# Redesigning a minibinder against an archaeal dihydroneopterin aldolase/epimerase domain

The target was the dihydroneopterin aldolase/epimerase domain-containing protein from Euryarchaeota archaeon.

Target sequence: MTELVDALVSVLTKSSEDVTVIFLEDAVREIEVGIHDFEQDATQPVRFDIHAIQSGSQRPAGEDINQVLDYEFLQTALDSVIARGRFGLLESLASELLDELLTPTLVVAASVKITKLEIPHFEGELGCSVTRLK

Starting minibinder: QVVIVFPLSELEEVVREIVALMEEHREENRGRPRAYKLIFQKDGDRVTITLLFPGNSKRMTLRRN

Here is the predicted structure of the unmutated complex.
């Protein structure tokens, strides 16, 4: 959150255009990830929290399809990246997801948080959070 | 839909407050995916933030106290 706030303030300070932040939070997927032996050949639930910062023009406000562009962009990026196959490190998954999110010219920064939800013999959550400015 | 208007000099404070409020709202709705957007419009020293949720196209303007 602090990194997202800092990135957003930086973009807003530098940009004379409208800035839009699109949020997809608590998106859970069953994926193959991890380097430990118990993680091989099995899926596990992973939570994704994704934020994209756009500067400049957006789709016209008069479009009738609620959240289709904003919401579907984040979901499509997520599903496209996880469909590429298995990842070892969460940091590698985060890096590929950030690359995908930053591909459109209008996206100037993105933030991803990736959380493993079911860790054997562990009461908490483990994950990584990465924010990138283009 | 919520709209907040404030001076540019307060940008970081307002952004932090909004992010914190959204985190509190997220905890109240744990377990469901959530999508929304924030639109920031700058006009000189004045900044307008519009918070939009899926299926809500109406706009309201609220002034920050």
């Amino acid at each position: 959150m602090t990194e997202l706030v800092d990135a957003l303030v930086s973009v807003l300070t530098k940009s004379s255009e409208d800035v839009t932040v699109i949020f997809l939070e608590d998106a859970v997927r069953e994926i193959e990830v991890g380097i430990h032996d118990f993680e091989q050949d099995a899926t596990q639930p992973v939570r994704f929290d994704i934020h994209a910062i756009q500067s400049g023009s957006q789709r016209p406000a008069g479009e009738d399809i609620n959240q289709v562009l904003d919401y579907e962009f984040l979901q499509t990026a997520l599903d496209s990246v996880i469909a590429r196959g298995r990842f070892g490190l969460l940091e590698s998954l985060a890096s590929e997801l950030l690359d995908e999110l930053l591909t459109p010219t209008l996206v100037v920064a993105a933030s991803v948080k990736i959380t493993k939800l079911e860790i054997p013999h562990f009461e908490g959550e483990l994950g990584c959070s990465v924010t990138r400015l283009k | 839909q919520v709209v907040i208007v404030f001076p540019l000099s307060e940008l970081e404070e307002v952004v932090r407050e909004i992010v914190a409020l959204m985190e509190e709202h997220r905890e109240e709705n744990r377990g469901r995916p959530r999508a929304y957007k924030l639109i920031f419009q700058k006009d000189g020293d004045r900044v307008t933030i519009t918070l939009l949720f899926p299926g809500n196209s109406k706009r309201m303007t609220l002034r920050r106290n």

Every structure and every effect on binding described here came from computation rather than experiment.

## The first helix and second strand

The first trial changed R to F at position 16, where the binder's first helix rested against target V5. The variant showed unchanged predicted binding. F16 also lay against V5, suggesting that this contact needed a hydrocarbon surface and not a charge.

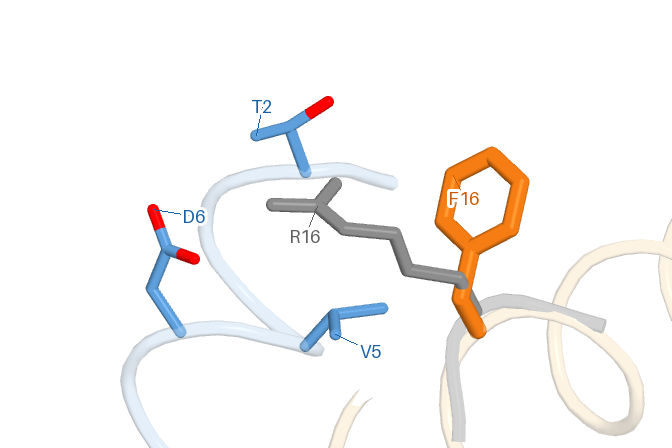
R to F at position 16 near target T2, V5 and D6, with the old side chain gray, the new one orange and target residues blue. In every panel, a dashed line is a polar contact in that particular model; the description keeps to bonds found in a majority of the models.

Next came R to L at position 34, in the binder's second strand. The arginine had met target E25 through packing, a salt bridge and backbone hydrogen bonding. This binder matched the incumbent, still the starting design, in predicted binding. L34 kept only the backbone pairing, so the salt bridge probably added little.

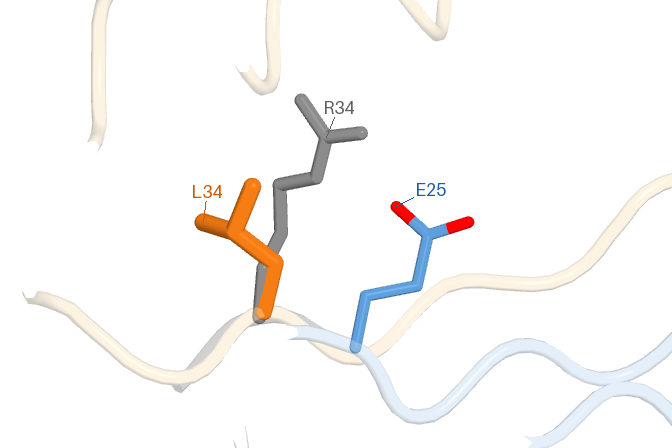
R to L at position 34, beside target E25.

Trial 3 changed V to M at position 19, a helix residue touching target M1 and V5. By the prediction, this variant may well bind as tightly as the incumbent. The methionine kept V5 and reached target F23 in place of M1, apparently an even exchange of hydrophobic contacts.

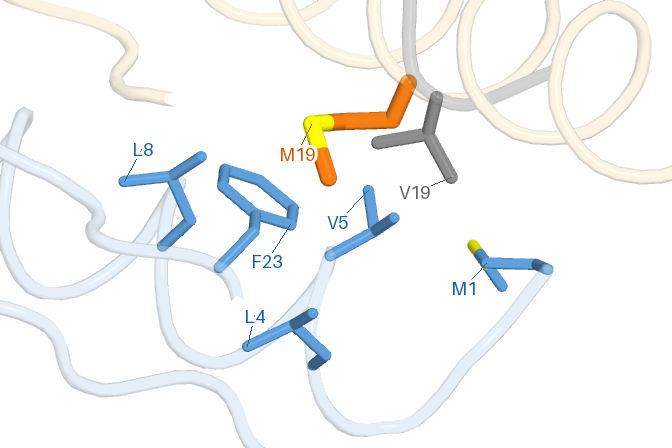
V to M at position 19, with target M1, L4, V5, L8 and F23.

Trial 4 changed A to L at position 35, a strand residue lying against target Y71. Modelled binding stayed about the same. L35 only grazed target F23, so its extra bulk seemed to find little use.

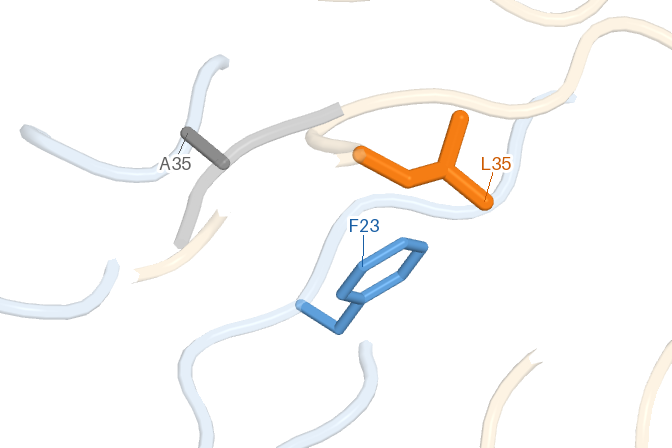
A to L at position 35 near target F23, with the old binder overlaid on the new pose.

Trial 5 tried R to I at position 16, the arginine on target V5. This binder was predicted to match the incumbent. I16 scarcely reached V5, while binder L52 picked up target I65. Together with the phenylalanine result, this suggested a tolerant position.

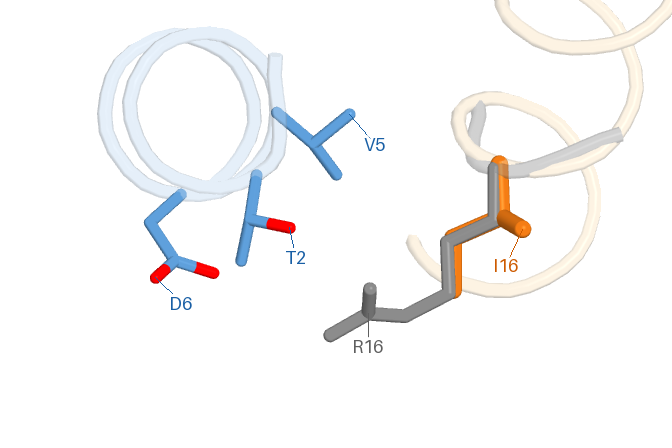
R to I at position 16, near target T2, V5 and D6.

Trial 6 combined L to K at position 11, R to H at 26, A to F at 35 and K to S at 37. On the target, L11 had touched L12, R26 had formed salt bridges with D26 and D49, A35 had touched Y71, and K37 had met T20 and paired with D70. The variant was expected to bind less tightly than the incumbent.

K11 shifted to target V9 and T13, H26 hydrogen-bonded to E25, F35 lay across L24, Y71 and Q75, and S37 made only glancing contact. The lost packing and charge pairs may have outweighed the gains, but no single change could be blamed.

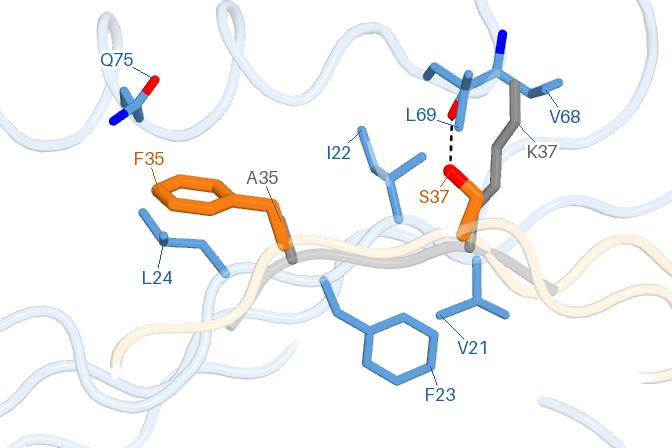
K to S at position 37 and A to F at 35, with target V21, I22, F23, L24, L69 and Q75.

Trial 7 changed E to P at position 23, where the helix touched target M1. The variant showed reduced predicted binding. P23 had no lasting contact with the target, though binder P33 gained one with target A27. Proline cannot donate a backbone hydrogen bond, so it may also have disturbed the helix.

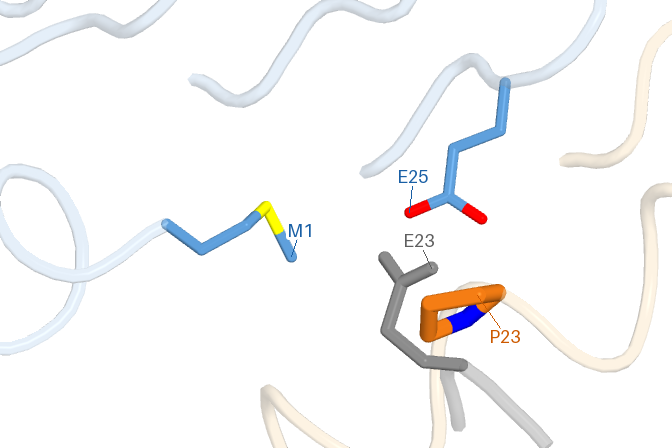
E to P at position 23, with target M1 and E25.

Trial 8 changed Q to Y at position 41, a strand residue against target D18. This binder underperformed the incumbent in the model. Y41 still touched D18, and binder K37 lost its salt bridge to target D70. The contacts gave no firm explanation.

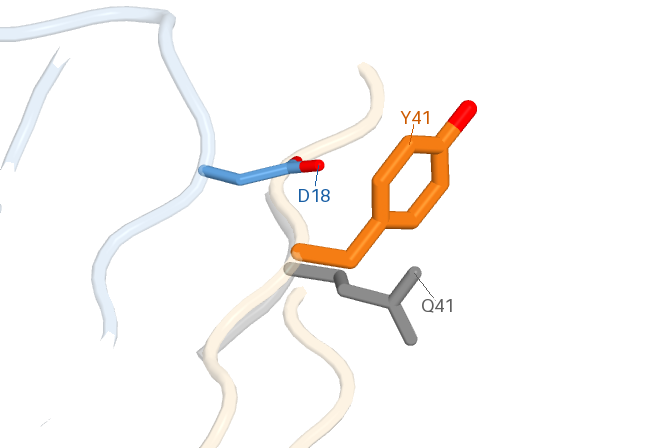
Q to Y at position 41, beside target D18.

Trial 9 changed L to I at position 38, which paired with the backbone of target V21 and leaned on F23. The prediction was that it may well bind as tightly as the incumbent. I38 kept both interactions, as might be expected of a similarly sized hydrophobe. Binder R26 gained a salt bridge to target E25, while binder V19 left target M1. The bridge from binder K37 to target D70 vanished again, making it a doubtful explanation for the previous result.

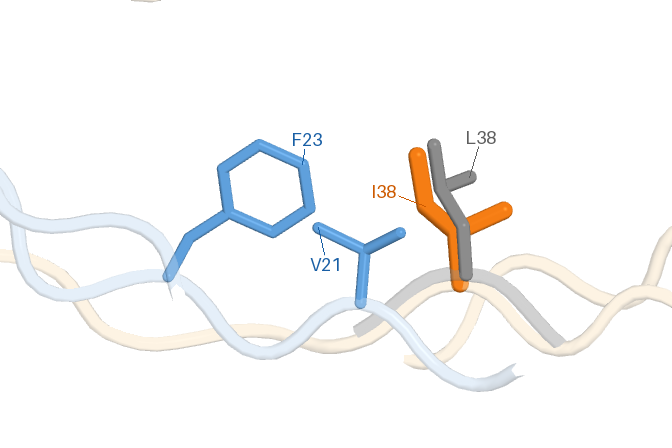
L to I at position 38, with target V21 and F23.

Trial 10 combined R to Y at position 16, R to E at 34, L to Y at 38 and P to R at 54. The old residues had contacted target V5, E25, the V21 and F23 pair, and (faintly) Q67, respectively. Computed binding fell.

Y16 stayed on target V5, Y38 kept its strand pairing, and R54 hydrogen-bonded to target Y71. E34, however, lost the backbone pairing with target E25 that leucine had preserved. Repulsion between the glutamates was a plausible cause, though it was not tested separately.

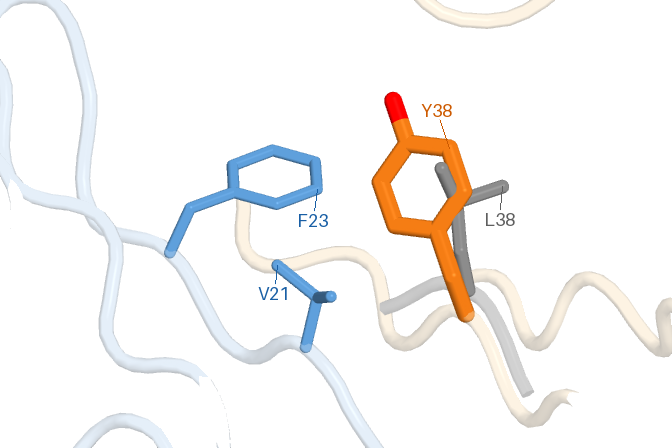
L to Y at position 38, with target V21 and F23.

## The paired strand and its neighboring loops

Trial 11 changed I to V at position 39, a strand residue that only brushed target V19 and T20. This binder outperformed the incumbent in predicted binding and replaced it. V39 was just as lightly engaged, but binder R32 gained a backbone hydrogen bond to target D26. The smaller side chain may have let the strand settle differently, since its own contacts did not explain the gain.

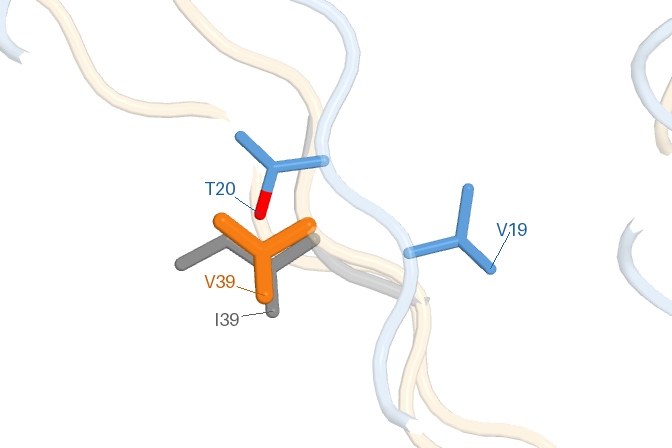
I to V at position 39, near target V19 and T20.

Trial 12 changed P to E at position 33, in the loop before that strand, where proline skimmed target E25, D26 and A27. The variant was predicted to bind more tightly and became the incumbent, with V39 retained. E33 lay against target L24, D26 and A27, formed a salt bridge with R29 and hydrogen-bonded to Q75. Its reach and negative charge probably let it use partners unavailable to proline.

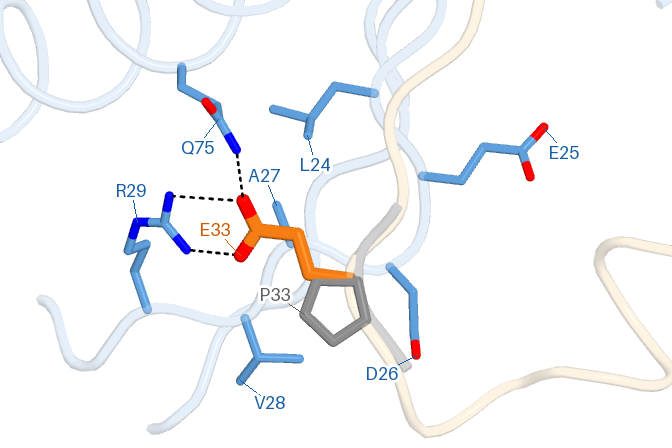
P to E at position 33, with target L24, D26, A27, R29 and Q75.

Trial 13 changed K to R at position 42. The lysine had touched target L12 and hydrogen-bonded to the backbones of L12 and S15. Predicted binding was unchanged. R42 kept that hydrogen bonding and moved its packing to target S16, so either long, positive donor seemed adequate.

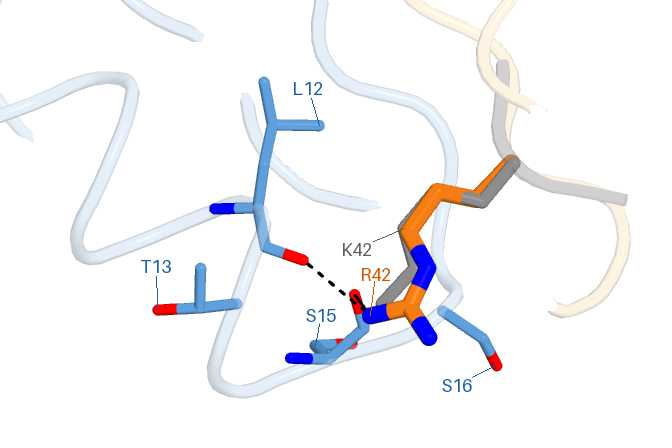
K to R at position 42, with target L12, T13, S15 and S16.

Trial 14 combined M to A at position 22, R to Y at 32, E to R at 33 and Y to R at 36. M22 had touched target F23, R32 had bonded to D26, and E33 had engaged R29 and Q75. Y36 had paired with target F23 and hydrogen-bonded to E25. This binder fell far below the incumbent in modelled binding.

A22 and Y32 made no sustained target contact. R33 and R36 formed salt bridges with target D26 and E25, but the links to R29 and Q75 disappeared, as did the bridge from binder R30 to target D26. The new charge pairs apparently could not offset the combined losses.

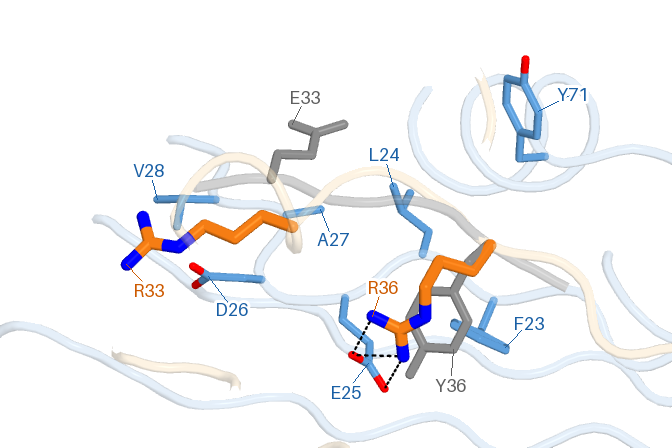
Y to R at position 36 and E to R at 33, with target F23, L24, E25, D26 and Y71.

Trial 15 combined R to P at position 30, R to W at 32, A to S at 35 and F to I at 53. R30 had formed salt bridges with target D26 and D49. R32 and F53 had made backbone hydrogen bonds to target D26 and Y71, while A35 was by then only lightly engaged. The variant was expected to bind less tightly than the incumbent. All four new residues merely grazed the target. Losing the loop's hold around target D26 was a likely contributor, though not an isolated one.

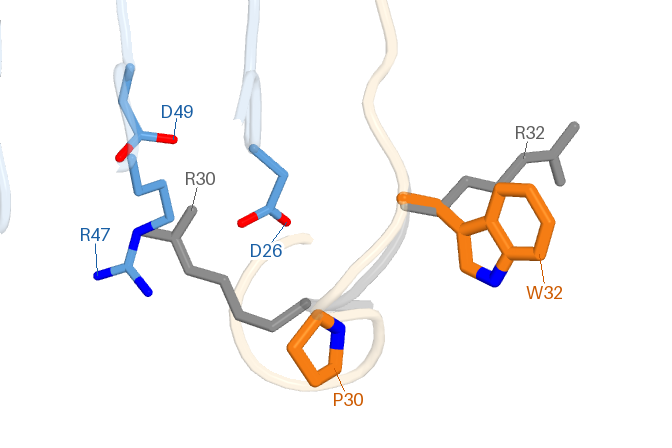
R to P at position 30 and R to W at 32, with target D26, R47 and D49.

Trial 16 changed only Y to I at position 36, the tyrosine against target F23 and E25. The variant showed about the same predicted binding. I36 kept the backbone pairing and packing with F23 but left E25, which gained a salt bridge from binder R26. The tyrosine hydroxyl therefore seemed dispensable.

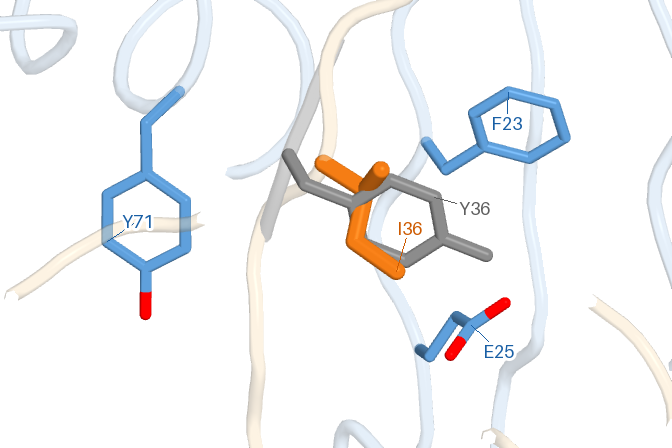
Y to I at position 36, with target F23, E25 and Y71.

## The contacts around target Y71 and the target helix

Trial 17 combined A to V at position 35, Y to I at 36, K to I at 37 and F to Q at 53. A35 had skimmed the target, Y36 had engaged target F23 and E25, K37 had lain across T20, I22, D70 and Y71, and F53 had bonded to Y71. This binder outperformed the incumbent in the prediction, and all four changes were carried forward.

V35 remained lightly engaged, I36 held target F23, and Q53 had no persistent contact. I37 nestled against target I22, L69 and Y71, a hydrophobic patch that plausibly suited isoleucine better than lysine. Valine and isoleucine also favor strands. Still, the credit belonged to the combination, since only I36 had been tried alone, with no predicted gain.

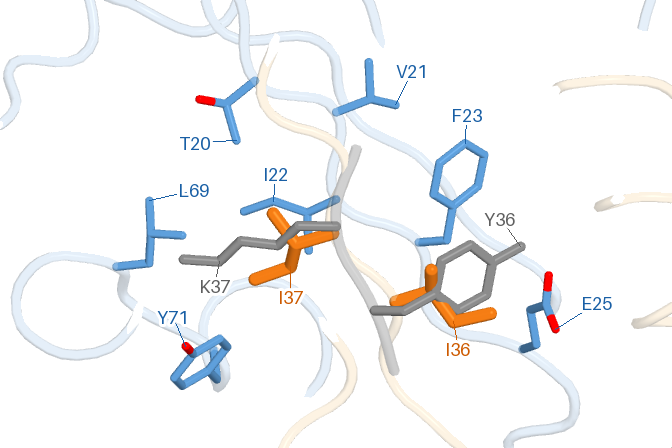
K to I at position 37 and Y to I at 36, with target I22, F23, E25, L69 and Y71.

Trial 18 combined V to I at position 15, M to E at 22, G to N at 31 and P to R at 54. V15 had touched target V5 and L8, M22 had touched F23, G31 had made a backbone hydrogen bond to D26, and P54 had rested on Y71. The variant was expected to bind less tightly than the incumbent.

I15 added target V9 and R54 stayed on Y71, but N31 lost hold of D26, and E22 sat close to the similarly charged target E25. Either that repulsion or the lost loop contact could have contributed.

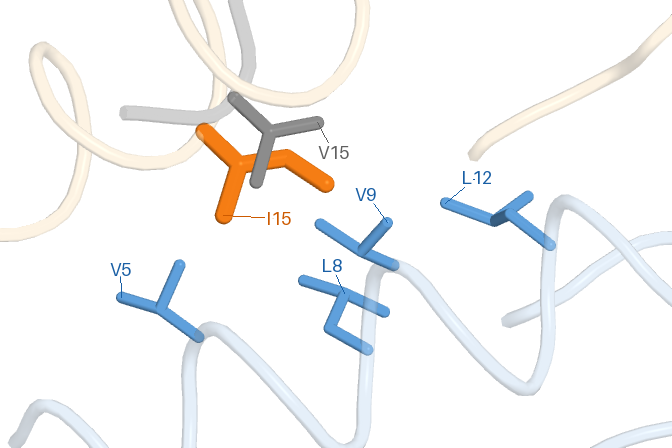
V to I at position 15, with target V5, L8, V9 and L12.

## The interface as a whole

The best design was the one from trial 17, carrying E33, V35, I36, I37, V39 and Q53. It was predicted to bind far better than the starting design, with a confidently modelled interface.

Final sequence: QVVIVFPLSELEEVVREIVALMEEHREENRGRERVIILVFQKDGDRVTITLLQPGNSKRMTLRRN

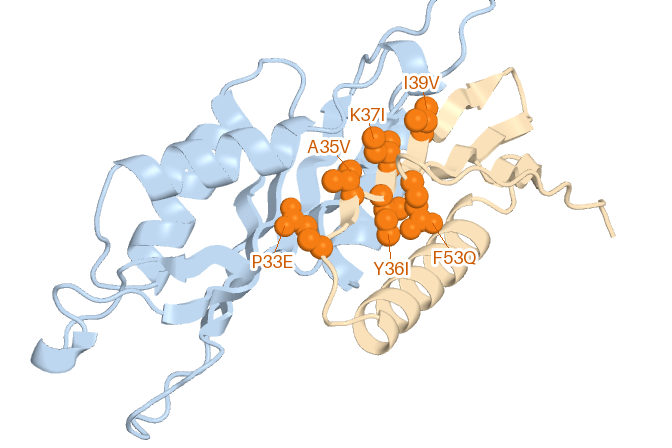
The final complex, with the target pale blue, the binder pale orange and side chains that differ from the start as orange spheres.

The predictions favored a binder strand whose positions 34, 36, 38 and 40 paired with the backbones of target E25, F23, V21 and V19. Hydrophobic side chains suited much of that strand: 36 and 38 on target F23, F40 on L8 and L12, I37 on I22, L69 and Y71, and a compact V39 by I65. A lysine or arginine at 42 could hydrogen-bond to the backbone just past the target helix. Binder L11, V15 and V19 covered that helix with aliphatic side chains, while position 16 was permissive.

In the loop, the best-supported choice was glutamate at 33, facing target R29 and Q75. The favored design also kept R30 by target D26 and D49, with G31 and R32 making backbone hydrogen bonds to D26.

The predictions argued against proline at helix position 23 and tyrosine at 41. On weaker evidence from combined changes, they also disfavored acidic residues at 22 or 34 near target E25, reversing the charge at 33, and replacing loop residues 30 to 32.